Engineer: The target is a DinB-like domain-containing protein from Bacillales.

Target sequence: MSTKNEIILGYGEWINFAKNLNQYEETTWLTPLGQDKWTVKEVLGHLLLWDKYIHEEVTSPILQNKTLGLSEDTDIEEFNREAGRWALSKSKDEIVSELISSRRVVLEDLQMIPEEGFTNVYKDTNANPFVLKDFIIEMTRHDNHHKKQVEAVL

Starting binder: MIEELRKIVDKFEKEGYKVKRFYLDDPKTPVNARIKKNDNGLMVILSAVSDSDGLVYVRYGWPDENGEERMDAKDVPISEVEKFVKEVLSR

Modelled complex:
């Protein structure tokens, strides 16, 4: 299996985890993942809004032959806080729907990027180098990290 | 290991490196970081999860022998991360 296909398969496994999460009660969704940690709901909101960010600032620019939208000026802490607040304002059904749809958009983008695009060196708005395969591997590990946190409270 | 990585990142910042942090776990204790020493284009991105096998995922950029910009990735044991980051950023 090619590097591209392995990356897409691995990143797509998140959908199998996410698609049935609304079967759990709202009180489970509002359970903190540990002392002073996000709740299940906030973590899921964090992950889905990162997919939207990846689509807008990484994969869509690659498909358009544009500079990546990643920037050193991005306030990552505020972005994550906004994602958590957004998630708390939504129903669990809405979040599950958005988890699935946001991931599918990124996976569809990845399918359209040719094999060499996964190892090319792209540049962000600060001329920092970026390689897609290494980034998606990191994001898949990030998914697995949060999956384990969430599973511990389900 | 997340706490250990956070301390390593804090140490780089105290030593004058340019550090940008991200969250992997919660908004109060970011664990991913991009580290640069100066404006020469060299950088390292560290990523770890609390249940990793003592390994930090490191993405790092450097020029190859022809001066062309490259980026590689590898897993680095947490006990070796400080040395590896200094090695990369000292080129």

Analyst: All structures and binding outcomes here are computed predictions, not measurements.

Engineer: What does arginine do in place of the binder's Lys36, which salt-bridges target Glu72 and hydrogen-bonds to Asn128?

Analyst: Predicted binding is improved, making this mutant the reference for further edits. Arg36 keeps only the hydrogen bond, so the contacts don't explain the gain.

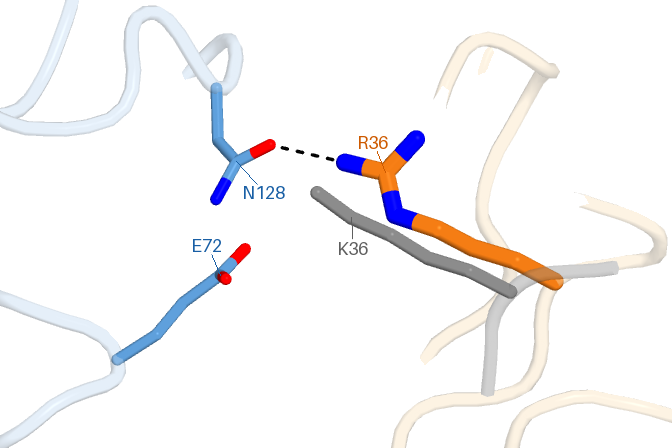
Arginine (new, orange) in place of Lys36 (old, gray), with target Glu72 and Asn128 (blue). Only one of the repeated predictions is pictured each time, with dashes for its possible hydrogen bonds; the discussion ignores those that don't recur across predictions.

Engineer: What about proline in place of Tyr23, tyrosine in place of Val49 and leucine in place of Glu69? The originals touch target Glu77, Arg141 and Pro129, respectively.

Analyst: The mutant ranks worse, so the reference stays. The binder shifts, putting Tyr49 against target Lys37 and Leu69 against target Glu26. No single edit can be blamed.

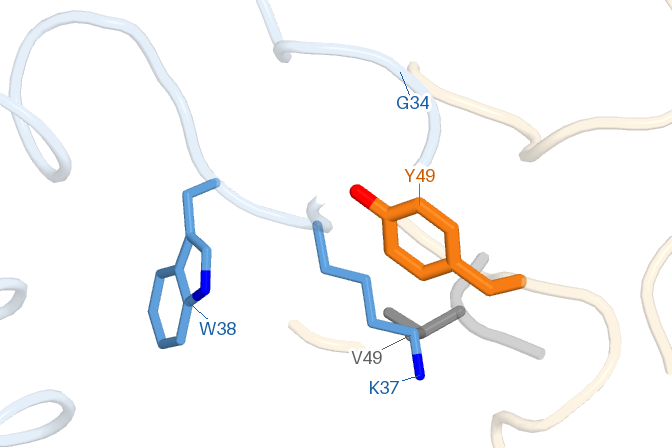
Tyrosine in place of Val49, old binder overlaid on the new pose, with target Lys37 and Trp38.

Engineer: Binder Asn32 and Arg59 both bond to target Glu138, while Glu69 meets target Pro129. Suppose they become glutamine, lysine and proline?

Analyst: Predicted binding is weaker, and the edits are dropped. Both bonds survive, but binder Arg34 loses target Glu72. Proline, lacking a backbone NH, may disturb its strand.

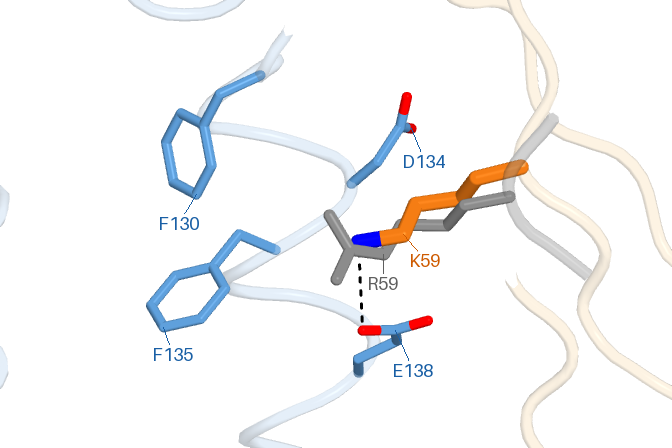
Lysine in place of Arg59, with target Asp134, Phe135 and Glu138.

Engineer: And leucine in place of Ala73, a strand residue resting against target Asp134?

Analyst: That is predicted to be severely damaging. No reliable binding arrangement emerges, which suggests there is too little room for leucine.

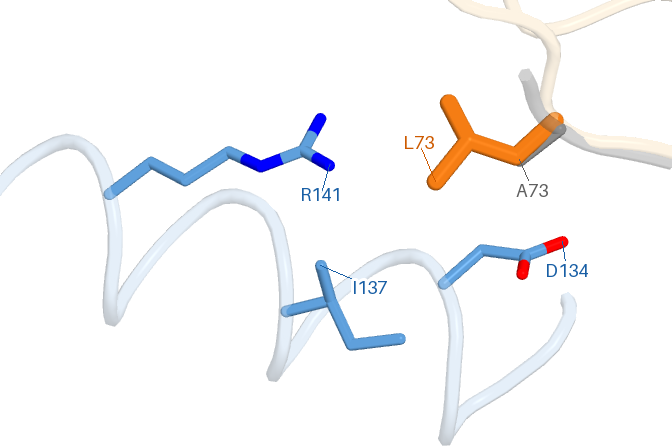
Leucine in place of Ala73, with target Asp134, Ile137 and Arg141.

Engineer: How about proline, lysine and leucine in place of Tyr23, Arg36 and Glu69, which contact target Glu77, Asn128 and Pro129?

Analyst: This mutant ranks far worse. The binder can't be placed with confidence, leaving the cause unclear.

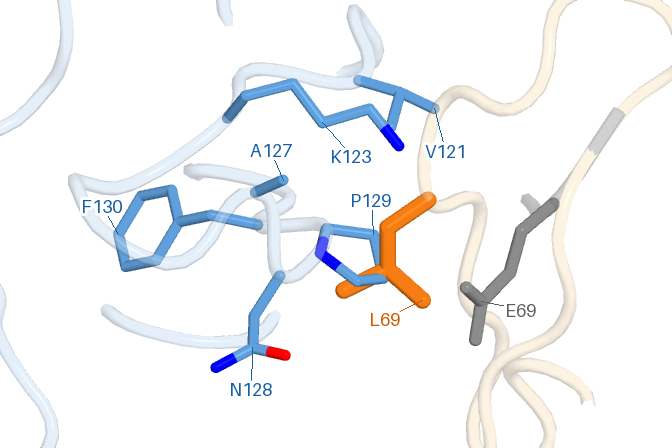
Leucine in place of Glu69, overlaid on the earlier pose, with target Lys123 and Pro129.

Engineer: Binder Lys20 hydrogen-bonds to target Glu72's backbone, Arg36 to target Asn128, and Ser50 to target His145 and Lys148. What if they become asparagine, tyrosine and glutamine?

Analyst: Predicted binding is greatly reduced, and the reference stands. There is no dependable structure to inspect, though disrupting several polar links together could be responsible.

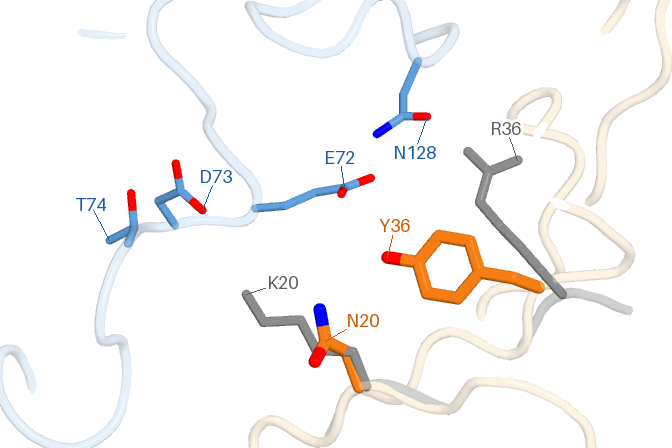
Tyrosine and asparagine in place of Arg36 and Lys20, overlaid on the earlier pose, with target Glu72 and Asn128.

Engineer: What about leucine in place of both Glu15 and Glu69, with tyrosine in place of Val49? Helix residue Glu15 has no lasting contact, Val49 meets target Arg141, and Glu69 meets target Pro129.

Analyst: Predicted binding is much stronger, and this becomes the reference. Tyr49 lies against target His142 and His145, Leu69 against target Lys123 and Pro129, and Leu15 has no steady partner. An aromatic ring plausibly suits the histidines, and leucine the hydrocarbon parts of lysine and proline. Yet those two edits ranked worse alongside Pro23 and without Leu15, so the credit belongs to the combination.

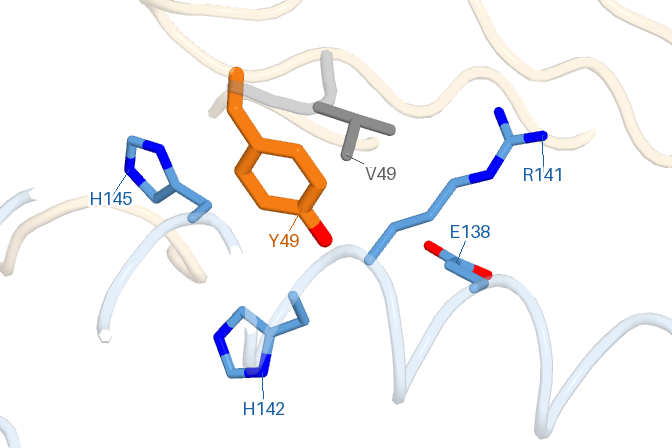
Tyrosine in place of Val49, with target Arg141, His142 and His145.

Engineer: And proline alone in place of Tyr23? That loop residue hydrogen-bonds to target Glu77 and, through its backbone, Asn80.

Analyst: The edit is predicted to be tolerated, ranking about the same, and isn't kept. Pro23 retains the backbone bond and leans on target Ile76, perhaps offsetting the lost Glu77 contact.

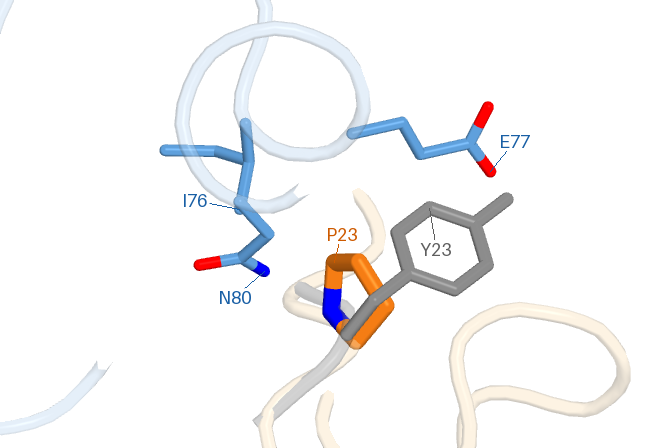
Proline in place of Tyr23, with target Ile76, Glu77 and Asn80.

Engineer: Binder loop residue Asp51 hydrogen-bonds to target His145 and salt-bridges Lys148. What does histidine do in its place?

Analyst: It is predicted to diminish binding sharply. The binder docks differently, and His51 finds no stable partner. Aspartate's negative charge probably helps anchor this loop.

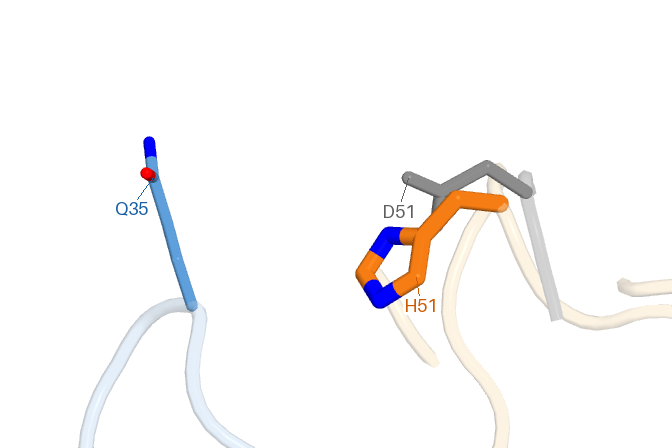
Histidine in place of Asp51, old binder overlaid on the new pose, with target Gln35.

Engineer: Suppose proline, serine and lysine go in place of Tyr23, Pro30 and Arg36? Tyr23 contacts target Glu77 and Asn80, Pro30 nothing consistently, and Arg36 now target Glu72, Asn126 and Asn128.

Analyst: The combination is predicted to be advantageous and becomes the reference. Pro23 meets target Ile76 and Asn80, Lys36 keeps only target Asn128, and Ser30 has no regular partner. Nearby, binder Leu24, Asp25 and Thr29 gain contacts with target His46, His146 and Lys37, respectively. Relocating a proline may help the loop settle, though no edit is isolated as the cause.

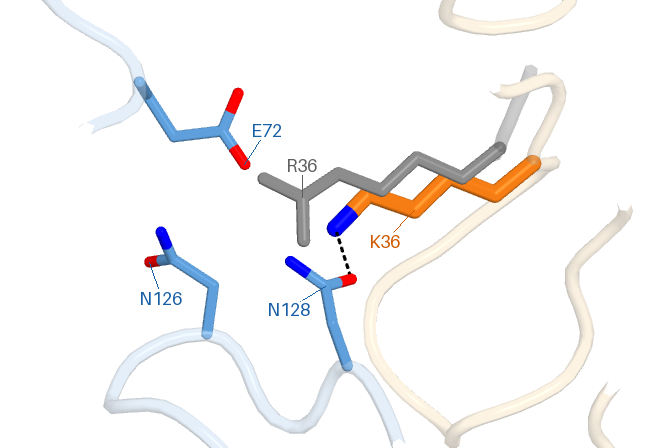
Lysine in place of Arg36, with target Glu72, Asn126 and Asn128.

Engineer: What about tryptophan, lysine and leucine in place of Phe22, Leu24 and Tyr49? Phe22 touches target Ile76, Leu24 target Trp50 and His142, and Tyr49 target His142 and His145.

Analyst: The mutant ranks far worse. The binder sits differently, with Trp22 on target Thr31 and Pro32, Leu49 on target Gln35, and Lys24 disengaged. Extra bulk, a charge at a hydrophobic spot or the lost tyrosine ring could each contribute.

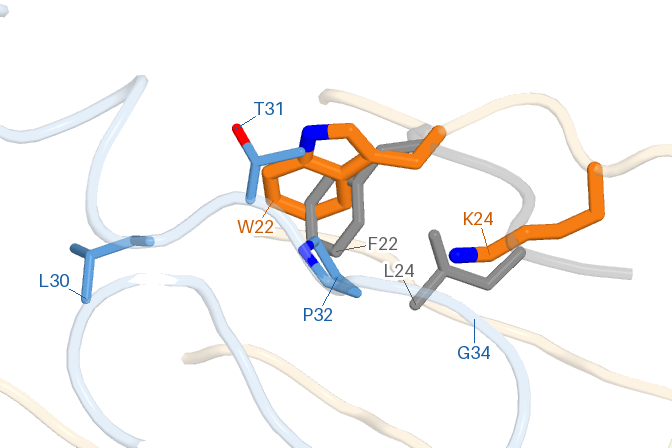
Lysine and tryptophan in place of Leu24 and Phe22, old binder overlaid on the new pose, with target Thr31 and Pro32.

Engineer: And phenylalanine, asparagine and valine in place of Pro23, Tyr49 and Leu69? On the target, these cover Ile76, the same histidine pair, and Lys123 with Pro129.

Analyst: Predicted binding is much weaker, so the reference holds. Phe23 reaches target Trp50, while Asn49 keeps only target His145 and Val69 only target Pro129. The smaller side chains may cover too little, and phenylalanine may displace the loop.

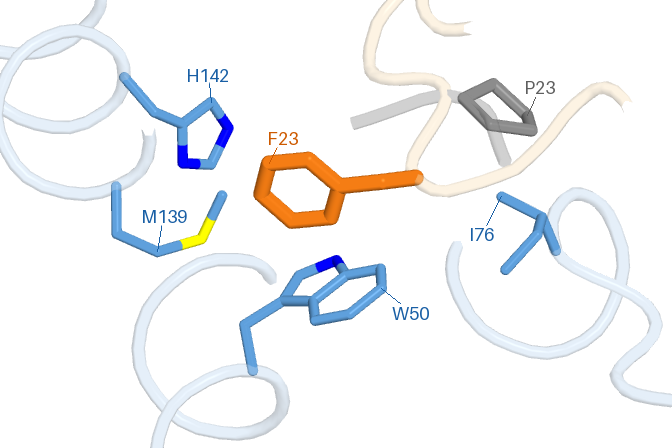
Phenylalanine in place of Pro23, old binder overlaid on the new pose, with target Trp50 and Ile76.

Engineer: How does serine fare in place of Asp39, a loop residue grazing target Asn126 and Ala127?

Analyst: Predicted binding is essentially unchanged, and the edit isn't adopted. Ser39 makes no persistent contact, suggesting a peripheral position.

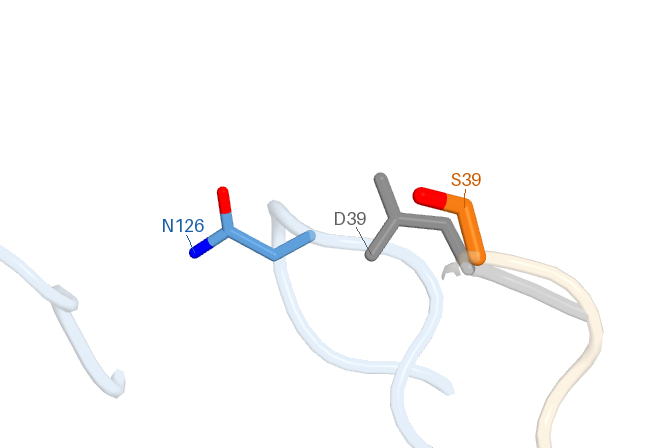
Serine in place of Asp39, with target Asn126.

Engineer: What about asparagine in place of Arg34, a strand residue that salt-bridges target Glu72 and touches Asn128?

Analyst: It ranks about the same, so arginine stays. Asn34 only brushes target Asn128, but salt bridges from binder Lys18 and Asp51 to target Glu72 and Lys148 appear and may compensate.

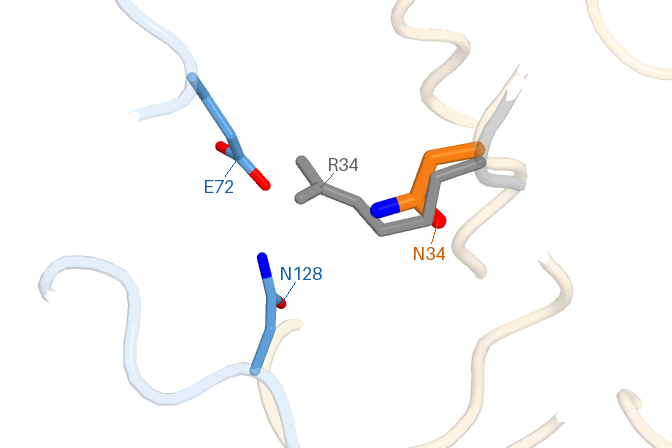
Asparagine in place of Arg34, with target Glu72 and Asn128.

Engineer: And histidine in place of Tyr57? This strand residue bonds to target Asp134's backbone and lies against Ile137, Glu138 and Arg141.

Analyst: That is predicted to be highly damaging. His57 hydrogen-bonds to target Glu138 but loses Asp134 and Ile137, and binder Arg59 loses its salt bridge. Histidine is probably too short to span this stretch of helix.

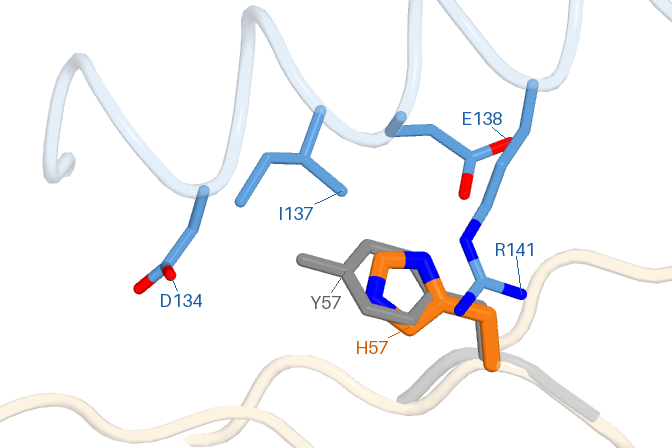
Histidine in place of Tyr57, with target Asp134, Ile137, Glu138 and Arg141.

Engineer: Which design ranks best overall?

Analyst: The one carrying Leu15, Pro23, Ser30, Tyr49 and Leu69, with Lys36 restored. It ranks far better than the start, with a confidently predicted interface.

Final binder: MIEELRKIVDKFEKLGYKVKRFPLDDPKTSVNARIKKNDNGLMVILSAYSDSDGLVYVRYGWPDENGELRMDAKDVPISEVEKFVKEVLSR

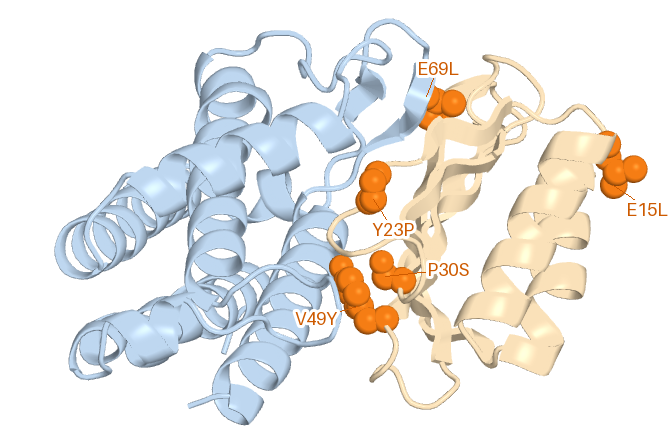
The final complex, with the target pale blue, the binder pale orange and side chains that differ from the start as orange spheres.

Engineer: What does this target want from a binder?

Analyst: The predictions favor a sheet and loops covering the target's helix from Asp134 to Gln149. Single edits give the clearest evidence: keep the binder's long aromatic Tyr57, small Ala73 and acidic Asp51.

Combined edits support tyrosine at 49 against target His142 and His145, leucine at 69 against target Lys123 and Pro129, and a hydrophobic Phe22, Pro23 and Leu24 loop over target Ile76 and Trp50. Binder positions 34 and 39 tolerate the neutral polar residues tried.

Avoid bulk at binder position 73, histidine at 51 or 57, and changing several anchoring residues together. Judge edits in context, since the same one can appear in both better and worse mutants.